Interviewer: An asparagine sits midway along the helix that this nanobody covers on its target, a response regulator from Pedobacter.

The target sequence is: MRKVLIIEDDIDILNVMTTILKDSYHVLPISSPRQWKNDVEEFQPDIAIIDVHLGDEDGINICRELKSNSKTSHIKLVVTSALVIQPERLKEYCDAYLEKPFEIDNFTEIIEDVQLK

The starting nanobody is: QVQLVETGGGLVQAGGSLRLSCAASGNIDSNFIRGWYRQAPGKQRELVAAIAGSGYTLYADSVQGRFTISRDNAKNAVYLQMNSLTPEDTAVYFCNANGVGPGDRGGIQDYWGQGTQVTVSS

The two are predicted to dock like this:
């Protein structure tokens, strides 16, 4: 099974995403980005789902770091946000975008589609 | 430990309704997702509906508008109201509770009931 890292500080949303994916993927759910570099190194995800707003940390900056490092640039990045974000700008730092709130089938489809890119 | 027990399954005619109940014994973190999965013969188990600790709900497209999940925290119970049933809804329905364990890198805790049969005849 493919490996999915989720970084989301809202425990309800983290648990929802985990619930949807746990039967199809190896999931590592993370409620805090403090150790995200170690988490990525140890887990070796194929896909990372990263909330834009992670308290004091900016999820877009995590995406930029992952894309800019040759050891991690292969990870497929899905950015999630409750706010409206201009889609054409997102392509600079992520492979897909998921707006909250979301539905099960839309979420699942985005995760499946991002693996084809 | 945690035990989940489903009730309310049975045989119903197409177009009919059923209400499933899931009672839990033991301690389940209030932040855990409670939900219903179903498995038809020869098919993979699929998530049907889920409800978060905050009350946020999710539904599979195939049941949206027909099924309603709810929870009663005082009774430690979760319900699935199933309306406008079709033969395609025939399956064993499983109650589930899951969530992330304590700490920054929590593991997944995952509890299942034994299932209840729902059969929708044409």
């Amino acid at each position: 099974m493919r490996k999915v890292l989720i970084i989301e500080d809202d425990i309800d949303i983290l648990n929802v995403m985990t619930t949807i994916l746990k039967d199809s993927y190896h999931v590592l759910p993370i409620s805090s980005p403090r150790q995200w570099k170690n988490d990525v190194e140890e887990f070796q995800p194929d896909i990372a789902i990263i909330d834009v707003h992670l308290g004091d940390e900016d999820g877009i900056n995590i995406c930029r770091e992952l894309k800019s490092n040759s050891k991690t640039s292969h990870i497929k990045l899905v950015v999630t946000s409750a706010l409206v974000i201009q889609p054409e700008r997102l392509k600079e730092y992520c492979d897909a975008y998921l707006e909250k709130p979301f539905e099960i089938d839309n979420f699942t489809e985005i995760i499946e589609d991002v693996q084809l890119k | 430990q945690v035990q989940l027990v489903e009730t309310g399954g049975g045989l119903v005619q197409a177009g009919g309704s059923l209400r499933l109940s899931c009672a839990a014994s033991g301690n389940i973190d209030s932040n855990f997702i409670r939900g219903w999965y179903r498995q038809a013969p020869g098919k993979q188990r699929e998530l049907v509906a889920a409800i978060a600790g905050s009350g946020y709900t999710l539904y599979a497209d195939s049941v949206q508008g027909r099924f309603t999940i709810s929870r009663d925290n005082a009774k430690n119970a979760v319900y699935l109201q199933m309306n406008s049933l079709t033969p395609e809804d025939t399956a064993v329905y499983f109650c589930n509770a899951n969530g992330v364990g304590p700490g920054d890198r929590g593991g997944i805790q995952d509890y299942w009931g034994q299932g209840t049969q729902v059969t929708v005849s044409s």

What surrounds that asparagine?

Designer: It is target N15, on a helix that also presents D12, V16, T18, T19 and K22. Target residues P101 to D105 lie to one side, and P29 to S32 to the other. Numbering is sequential along each chain and follows no antibody scheme. All structures and binding effects here are computed, and none has been tested experimentally. Each design is compared with the parent, meaning the best one so far.

Interviewer: What does A52R/S54L/L58S do in CDR2?

Designer: It is predicted to be severely damaging. In the parent, A52 rests against target D12, S54 hydrogen-bonds to it, and L58 covers target V16 and I104. The mutations add bulk near the aspartate and remove grease from the hydrophobic patch, but the mutant has no reliable placement, so the blame cannot be divided.

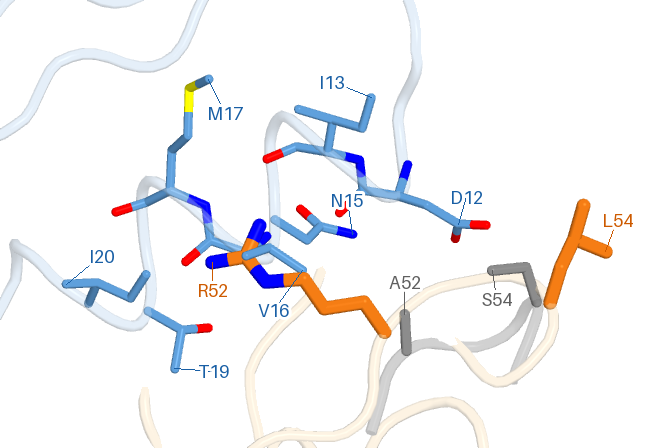
A52R and S54L near target D12, N15 and V16, with old side chains gray, new ones orange and target residues blue. In every panel, a dashed line is a polar contact in that particular model; only those that persist from model to model count as bonds in the text.

Interviewer: How about F32L/G53R/D110A, one mutation in each CDR?

Designer: Predicted binding is far weaker, and the binder's position becomes uncertain. F32 and G53 only graze target N15 and D12, respectively, while D110 forms a salt bridge with target K22. Alanine cannot keep that bridge, though any of the three could contribute.

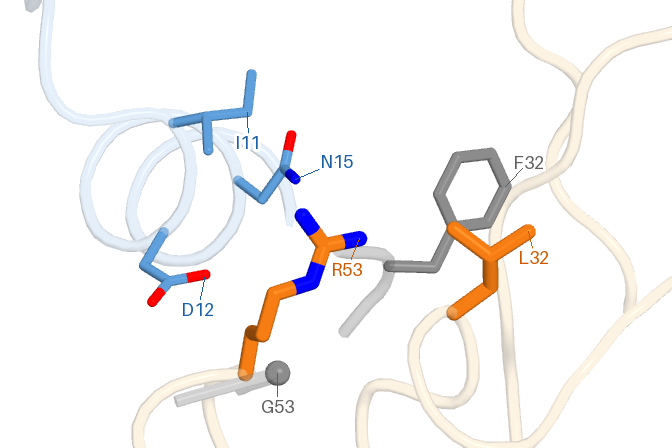
G53R and F32L with target I11, D12 and N15.

Interviewer: And R105V alone, in CDR3?

Designer: That is predicted to be tolerated, and the parent stays. R105 lies against target I30 and forms salt bridges with target D39 and E42, whereas valine makes no lasting contact. Those bridges apparently contribute little, perhaps because water competes well for charges at the rim.

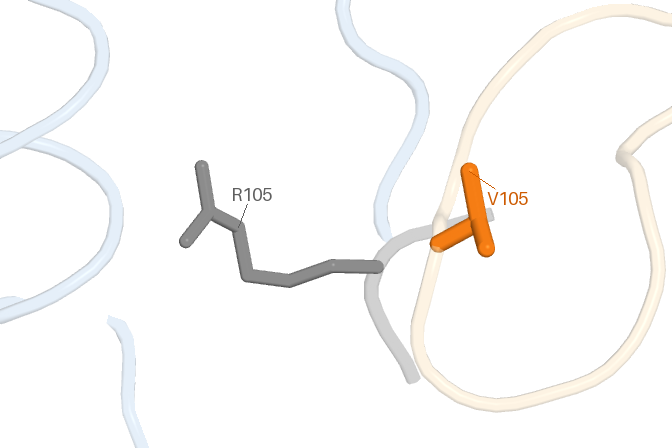
R105V, with no target residue near enough to be drawn.

Interviewer: What comes of N31Y/S54R/D110Y?

Designer: Predicted binding is weaker. In the parent, N31 of CDR1 touches target I11 and hydrogen-bonds through its backbone to target N15, while S54 and D110 engage target D12 and K22. All three replacements are bulkier, but without a dependable model of the complex, the cause stays open.

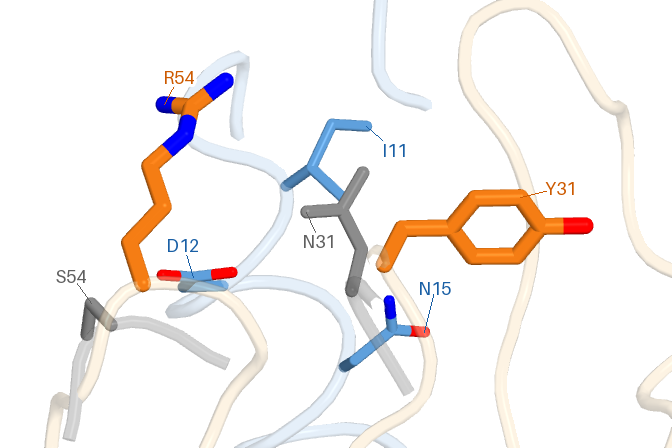
N31Y and S54R beside target I11, D12 and N15.

Interviewer: What about D110L by itself?

Designer: It is predicted to be damaging. Leucine still lies against target K22 but cannot pair with its charge. Framework Y37 gains a hydrogen bond to that lysine, while other contacts go, including the salt bridge from framework R45 to target D23. I infer that the aspartate helps seat this side of the binder.

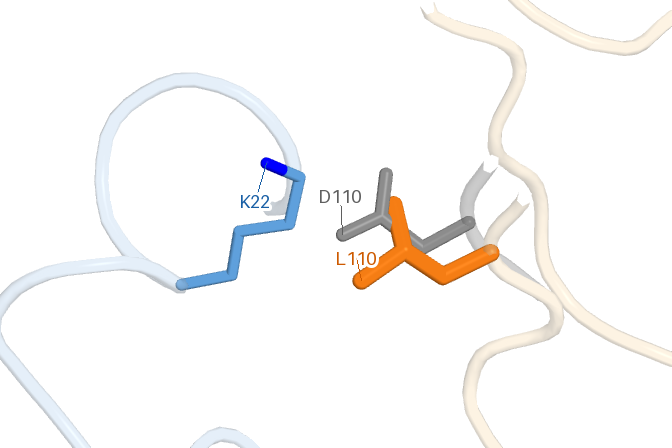
D110L next to target K22.

Interviewer: How does N31I/I33E/R105S fare?

Designer: Predicted binding drops sharply, with no settled arrangement of the two proteins. I33 of CDR1 normally lies over target N15, V16 and T19. Burying a glutamate there could be costly, especially near target D12, but this design does not isolate that mutation.

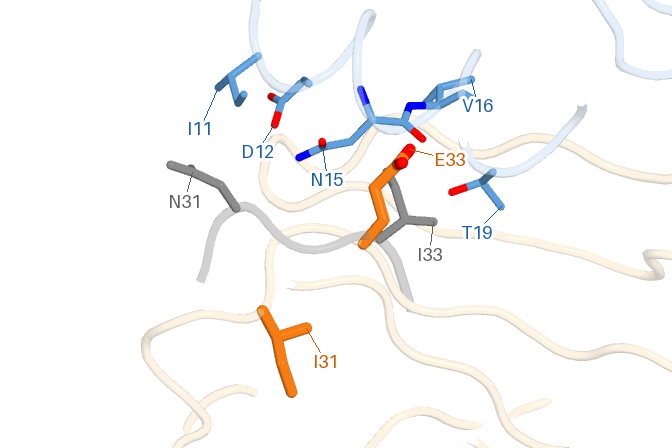
I33E and N31I with target I11, D12, N15, V16 and T19.

Interviewer: What happens with L58D in CDR2?

Designer: It is predicted to be highly damaging. Leucine sits against target V16 and I104, and with aspartate the model finds no convincing fit. A carboxylate is a poor partner for those hydrocarbon side chains, and the acidic target E103 is also close.

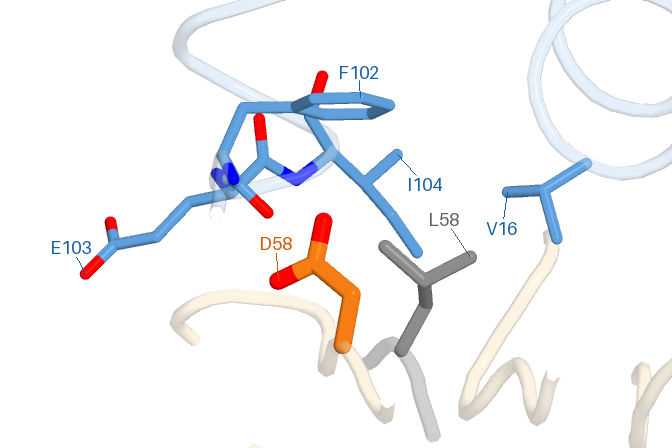
L58D among target V16, F102, E103 and I104.

Interviewer: And the uncharged version, L58N?

Designer: Again predicted binding is much weaker, and the placement is unreliable. Charge alone therefore cannot explain the aspartate result. Both mutations put a short polar group against target V16 and I104, which suggests that this patch needs hydrophobic cover.

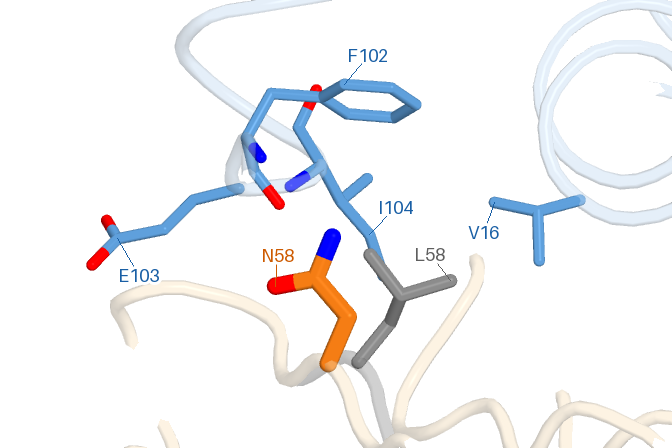
L58N facing target V16, F102, E103 and I104.

Interviewer: What does R105L do?

Designer: Predicted binding is essentially unchanged, so the parent remains. Like valine, leucine gives up the bridges to target D39 and E42 and finds no steady partner. This supports the view that the arginine is dispensable.

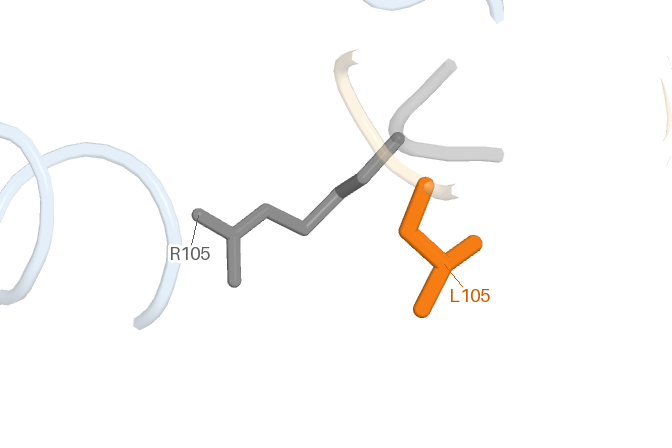
R105L, with no target residue within drawing distance.

Interviewer: How about S54K in CDR2?

Designer: It is predicted to be tolerated, without displacing the parent. The serine side chain's hydrogen bond to target D12 goes, but the backbone bond survives and lysine leans against the aspartate. No salt bridge appears, so an opposite charge nearby does not guarantee a gain.

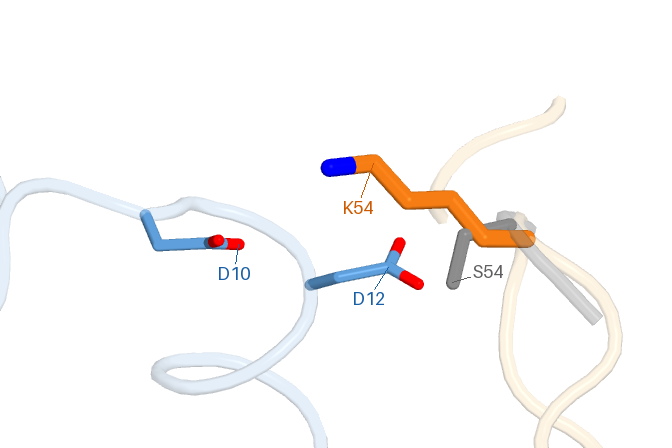
S54K near target D10 and D12.

Interviewer: What about V100I/G103N/R105G, all in CDR3?

Designer: The combination is predicted to be neutral and is not kept. Isoleucine preserves valine's contacts with target L14 and P29, although the backbone hydrogen bond to target N15 is lost. G103 only brushes target S31, and neither N103 nor G105 holds on to the target. This stretch seems permissive.

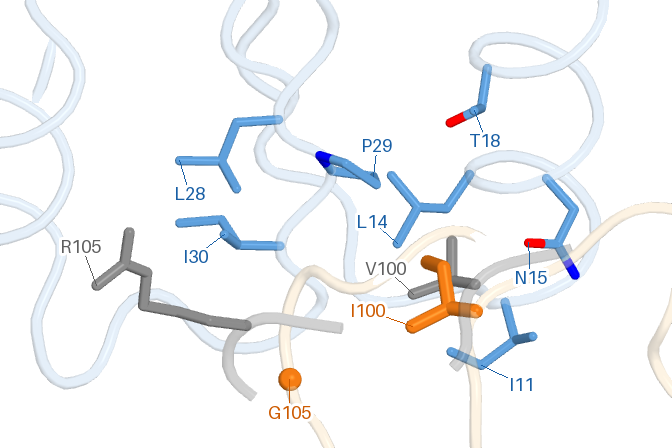
V100I and R105G, with target L14, N15, T18, P29 and I30.

Interviewer: And G99L in the same loop?

Designer: It is predicted to be advantageous and becomes the parent. Leucine, like glycine, only skims target N15, so its own contacts do not explain the gain. Elsewhere, binder L58 and Y59 reach target E103 and V100 settles against target N15, while N31 loses its hold on target I11 and N15. Replacing a flexible glycine may steady the loop and shift the binder's seating.

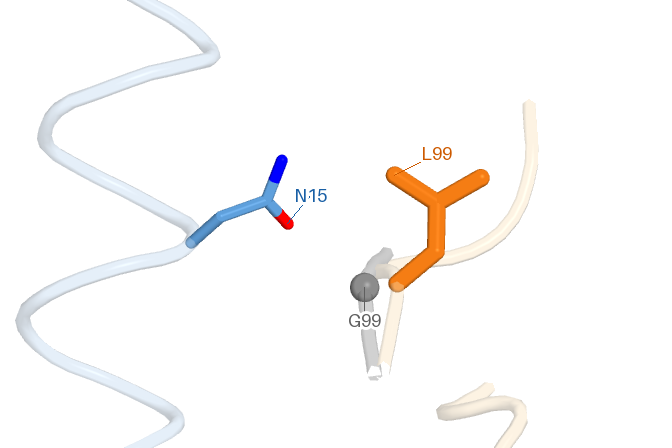
G99L beside target N15.

Interviewer: With L99 in place, what does I33V do in CDR1?

Designer: Predicted binding is stronger, and V33 is carried forward. Valine touches the same target residues as isoleucine, namely N15, V16 and T19. The contacts give no clear reason, though a smaller side chain may fit more easily against the helix.

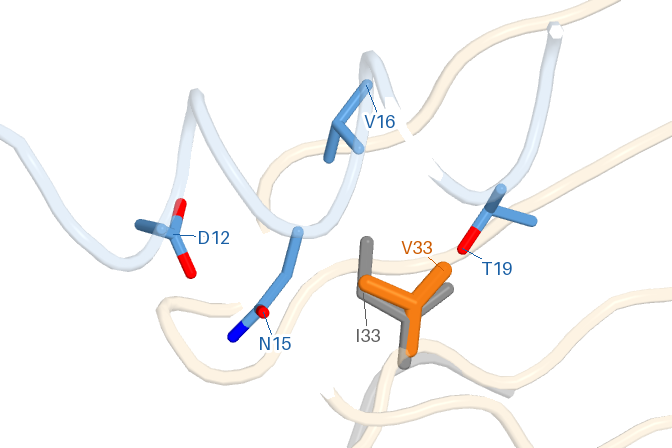
I33V over target D12, N15, V16 and T19.

Interviewer: What comes of Y56F/N96H/N98P, spanning CDR2 and CDR3?

Designer: It is predicted to be very damaging. Phenylalanine lacks the hydroxyl that Y56 offers to the backbone of target F102, and it loosens from target P101. Proline loses the hydrogen bond from N98 to target T19 and its contact with target K22, and may also distort the loop. Position 96 stays marginal. No single culprit is established.

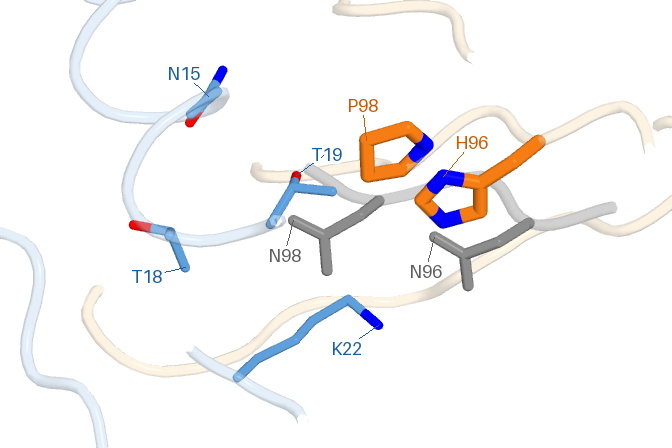
N98P and N96H near target N15, T18, T19 and K22.

Interviewer: And N98L alone?

Designer: Predicted binding is stronger, making this the new parent. Leucine also gives up the hydrogen bond to target T19, but it nestles against target N15, T18 and K22. Binder L47 regains contact with target T19, and N96 hydrogen-bonds to target K22. Those polar target residues have carbon surfaces too, and covering them seems to be worth more than the lost bond.

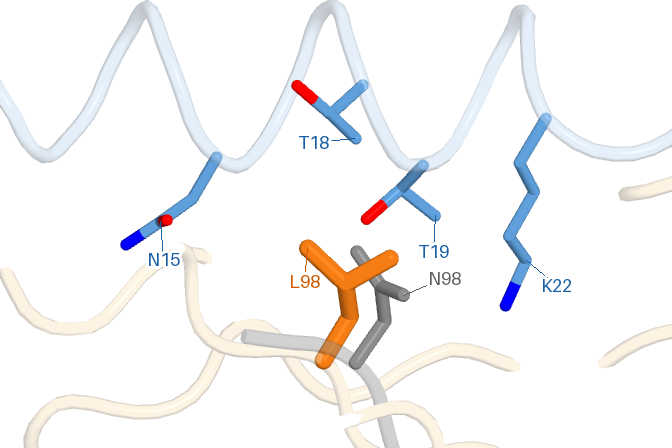
N98L against target N15, T18, T19 and K22.

Interviewer: How does N31G/V33T/V100S compare?

Designer: It is predicted to be tolerated, and the parent is retained. Position 31 remains peripheral, and T33 keeps target N15 and V16 while letting go of T19. S100 trades contact with target L14 and T18 for a side-chain hydrogen bond to target N15, which may compensate.

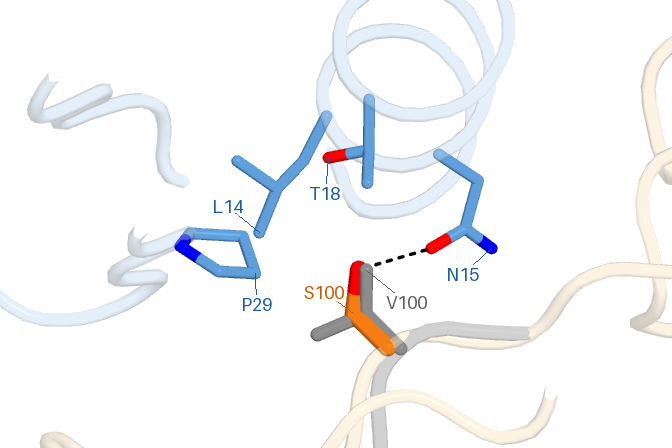
V100S with target L14, N15, T18 and P29.

Interviewer: What about A52S/L58P/V100F?

Designer: Predicted binding is far weaker. S52 gains a hydrogen bond to target D12, and F100 still reaches target L14 and P29, though it loses T18. L58 covers target V16, F102, E103 and I104 in this parent, whereas proline keeps only I104. That loss fits the earlier results at position 58, but the other mutations may share the blame.

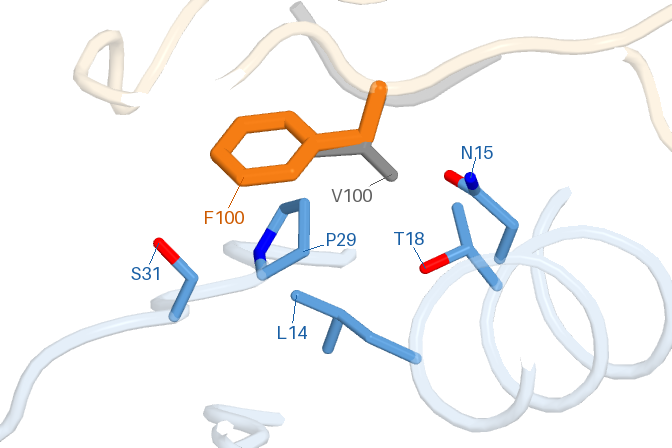
V100F among target L14, N15, T18, P29 and S31.

Interviewer: What does D104E do in CDR3?

Designer: Predicted binding is about the same, so it is not adopted. The aspartate hovers near target P29, I30 and S32, and the longer glutamate rests on target S32. That extra reach at the rim seems to add little.

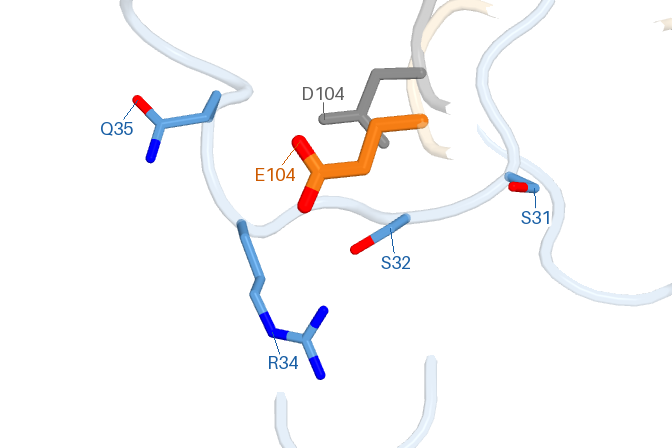
D104E near target S31, S32, R34 and Q35.

Interviewer: And V33A/P102E/R105V, across CDR1 and CDR3?

Designer: The combination is predicted to be advantageous and is kept. A33 retains only target N15, E102 comes within faint reach of target S31, and V105 gives up the bridges to target D39 and E42. Binder Y56 gains contact with target I13. R105V was neutral in an earlier parent, and further shrinking at position 33 may help, but no mutation can claim the credit alone.

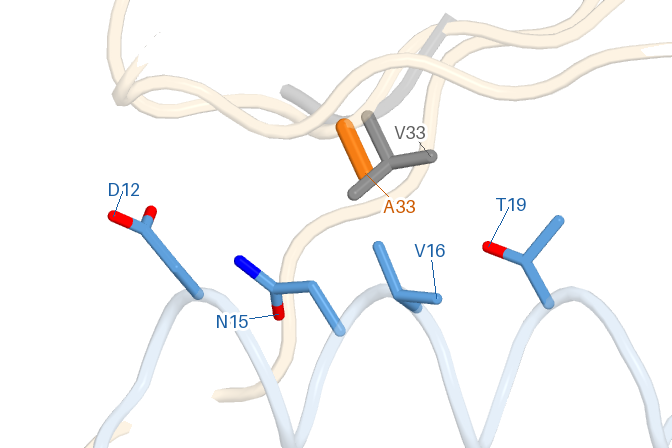
V33A beside target D12, N15, V16 and T19.

Interviewer: Which design comes out best overall?

Designer: That last one, which carries I33A/N98L/G99L/P102E/R105V relative to the start. Its predicted binding is far stronger than the starting nanobody's, and its interface is modeled with confidence.

Its sequence is: QVQLVETGGGLVQAGGSLRLSCAASGNIDSNFARGWYRQAPGKQRELVAAIAGSGYTLYADSVQGRFTISRDNAKNAVYLQMNSLTPEDTAVYFCNALLVGEGDVGGIQDYWGQGTQVTVSS

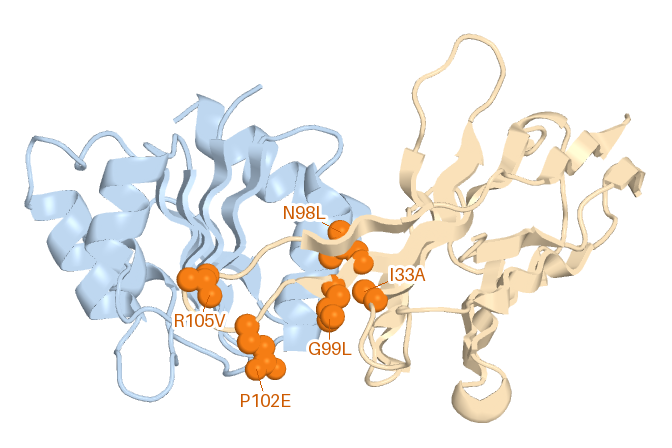
The final complex, with the target pale blue, the binder pale orange and the side chains that differ from the start as orange spheres.

Interviewer: So what does this target want from a binder?

Designer: The predictions favor hydrophobic cover on and beside the central helix. That means leucine at binder position 58 over target V16 and I104, and leucine at 98 against target N15, T18 and K22. They also favor a small, uncharged side chain at 33, and leucine over glycine at 99, possibly for loop shape.

Around that core, they favor keeping D110 paired with target K22. Binder Y56 bonded to the backbone of target F102, S54 at target D12, and framework Y37, L47 and R45 along target T19, I20 and D23 complete the modeled interface, although their individual worth is less certain. Position 100 accepts valine and, in combinations, isoleucine or serine, while 104 and 105 are forgiving.

The clearest things to avoid are short polar residues at 58 and loss of the charge at 110. Proline at 58 or 98 and glutamate at 33 are also suspect, though they appear only alongside other mutations.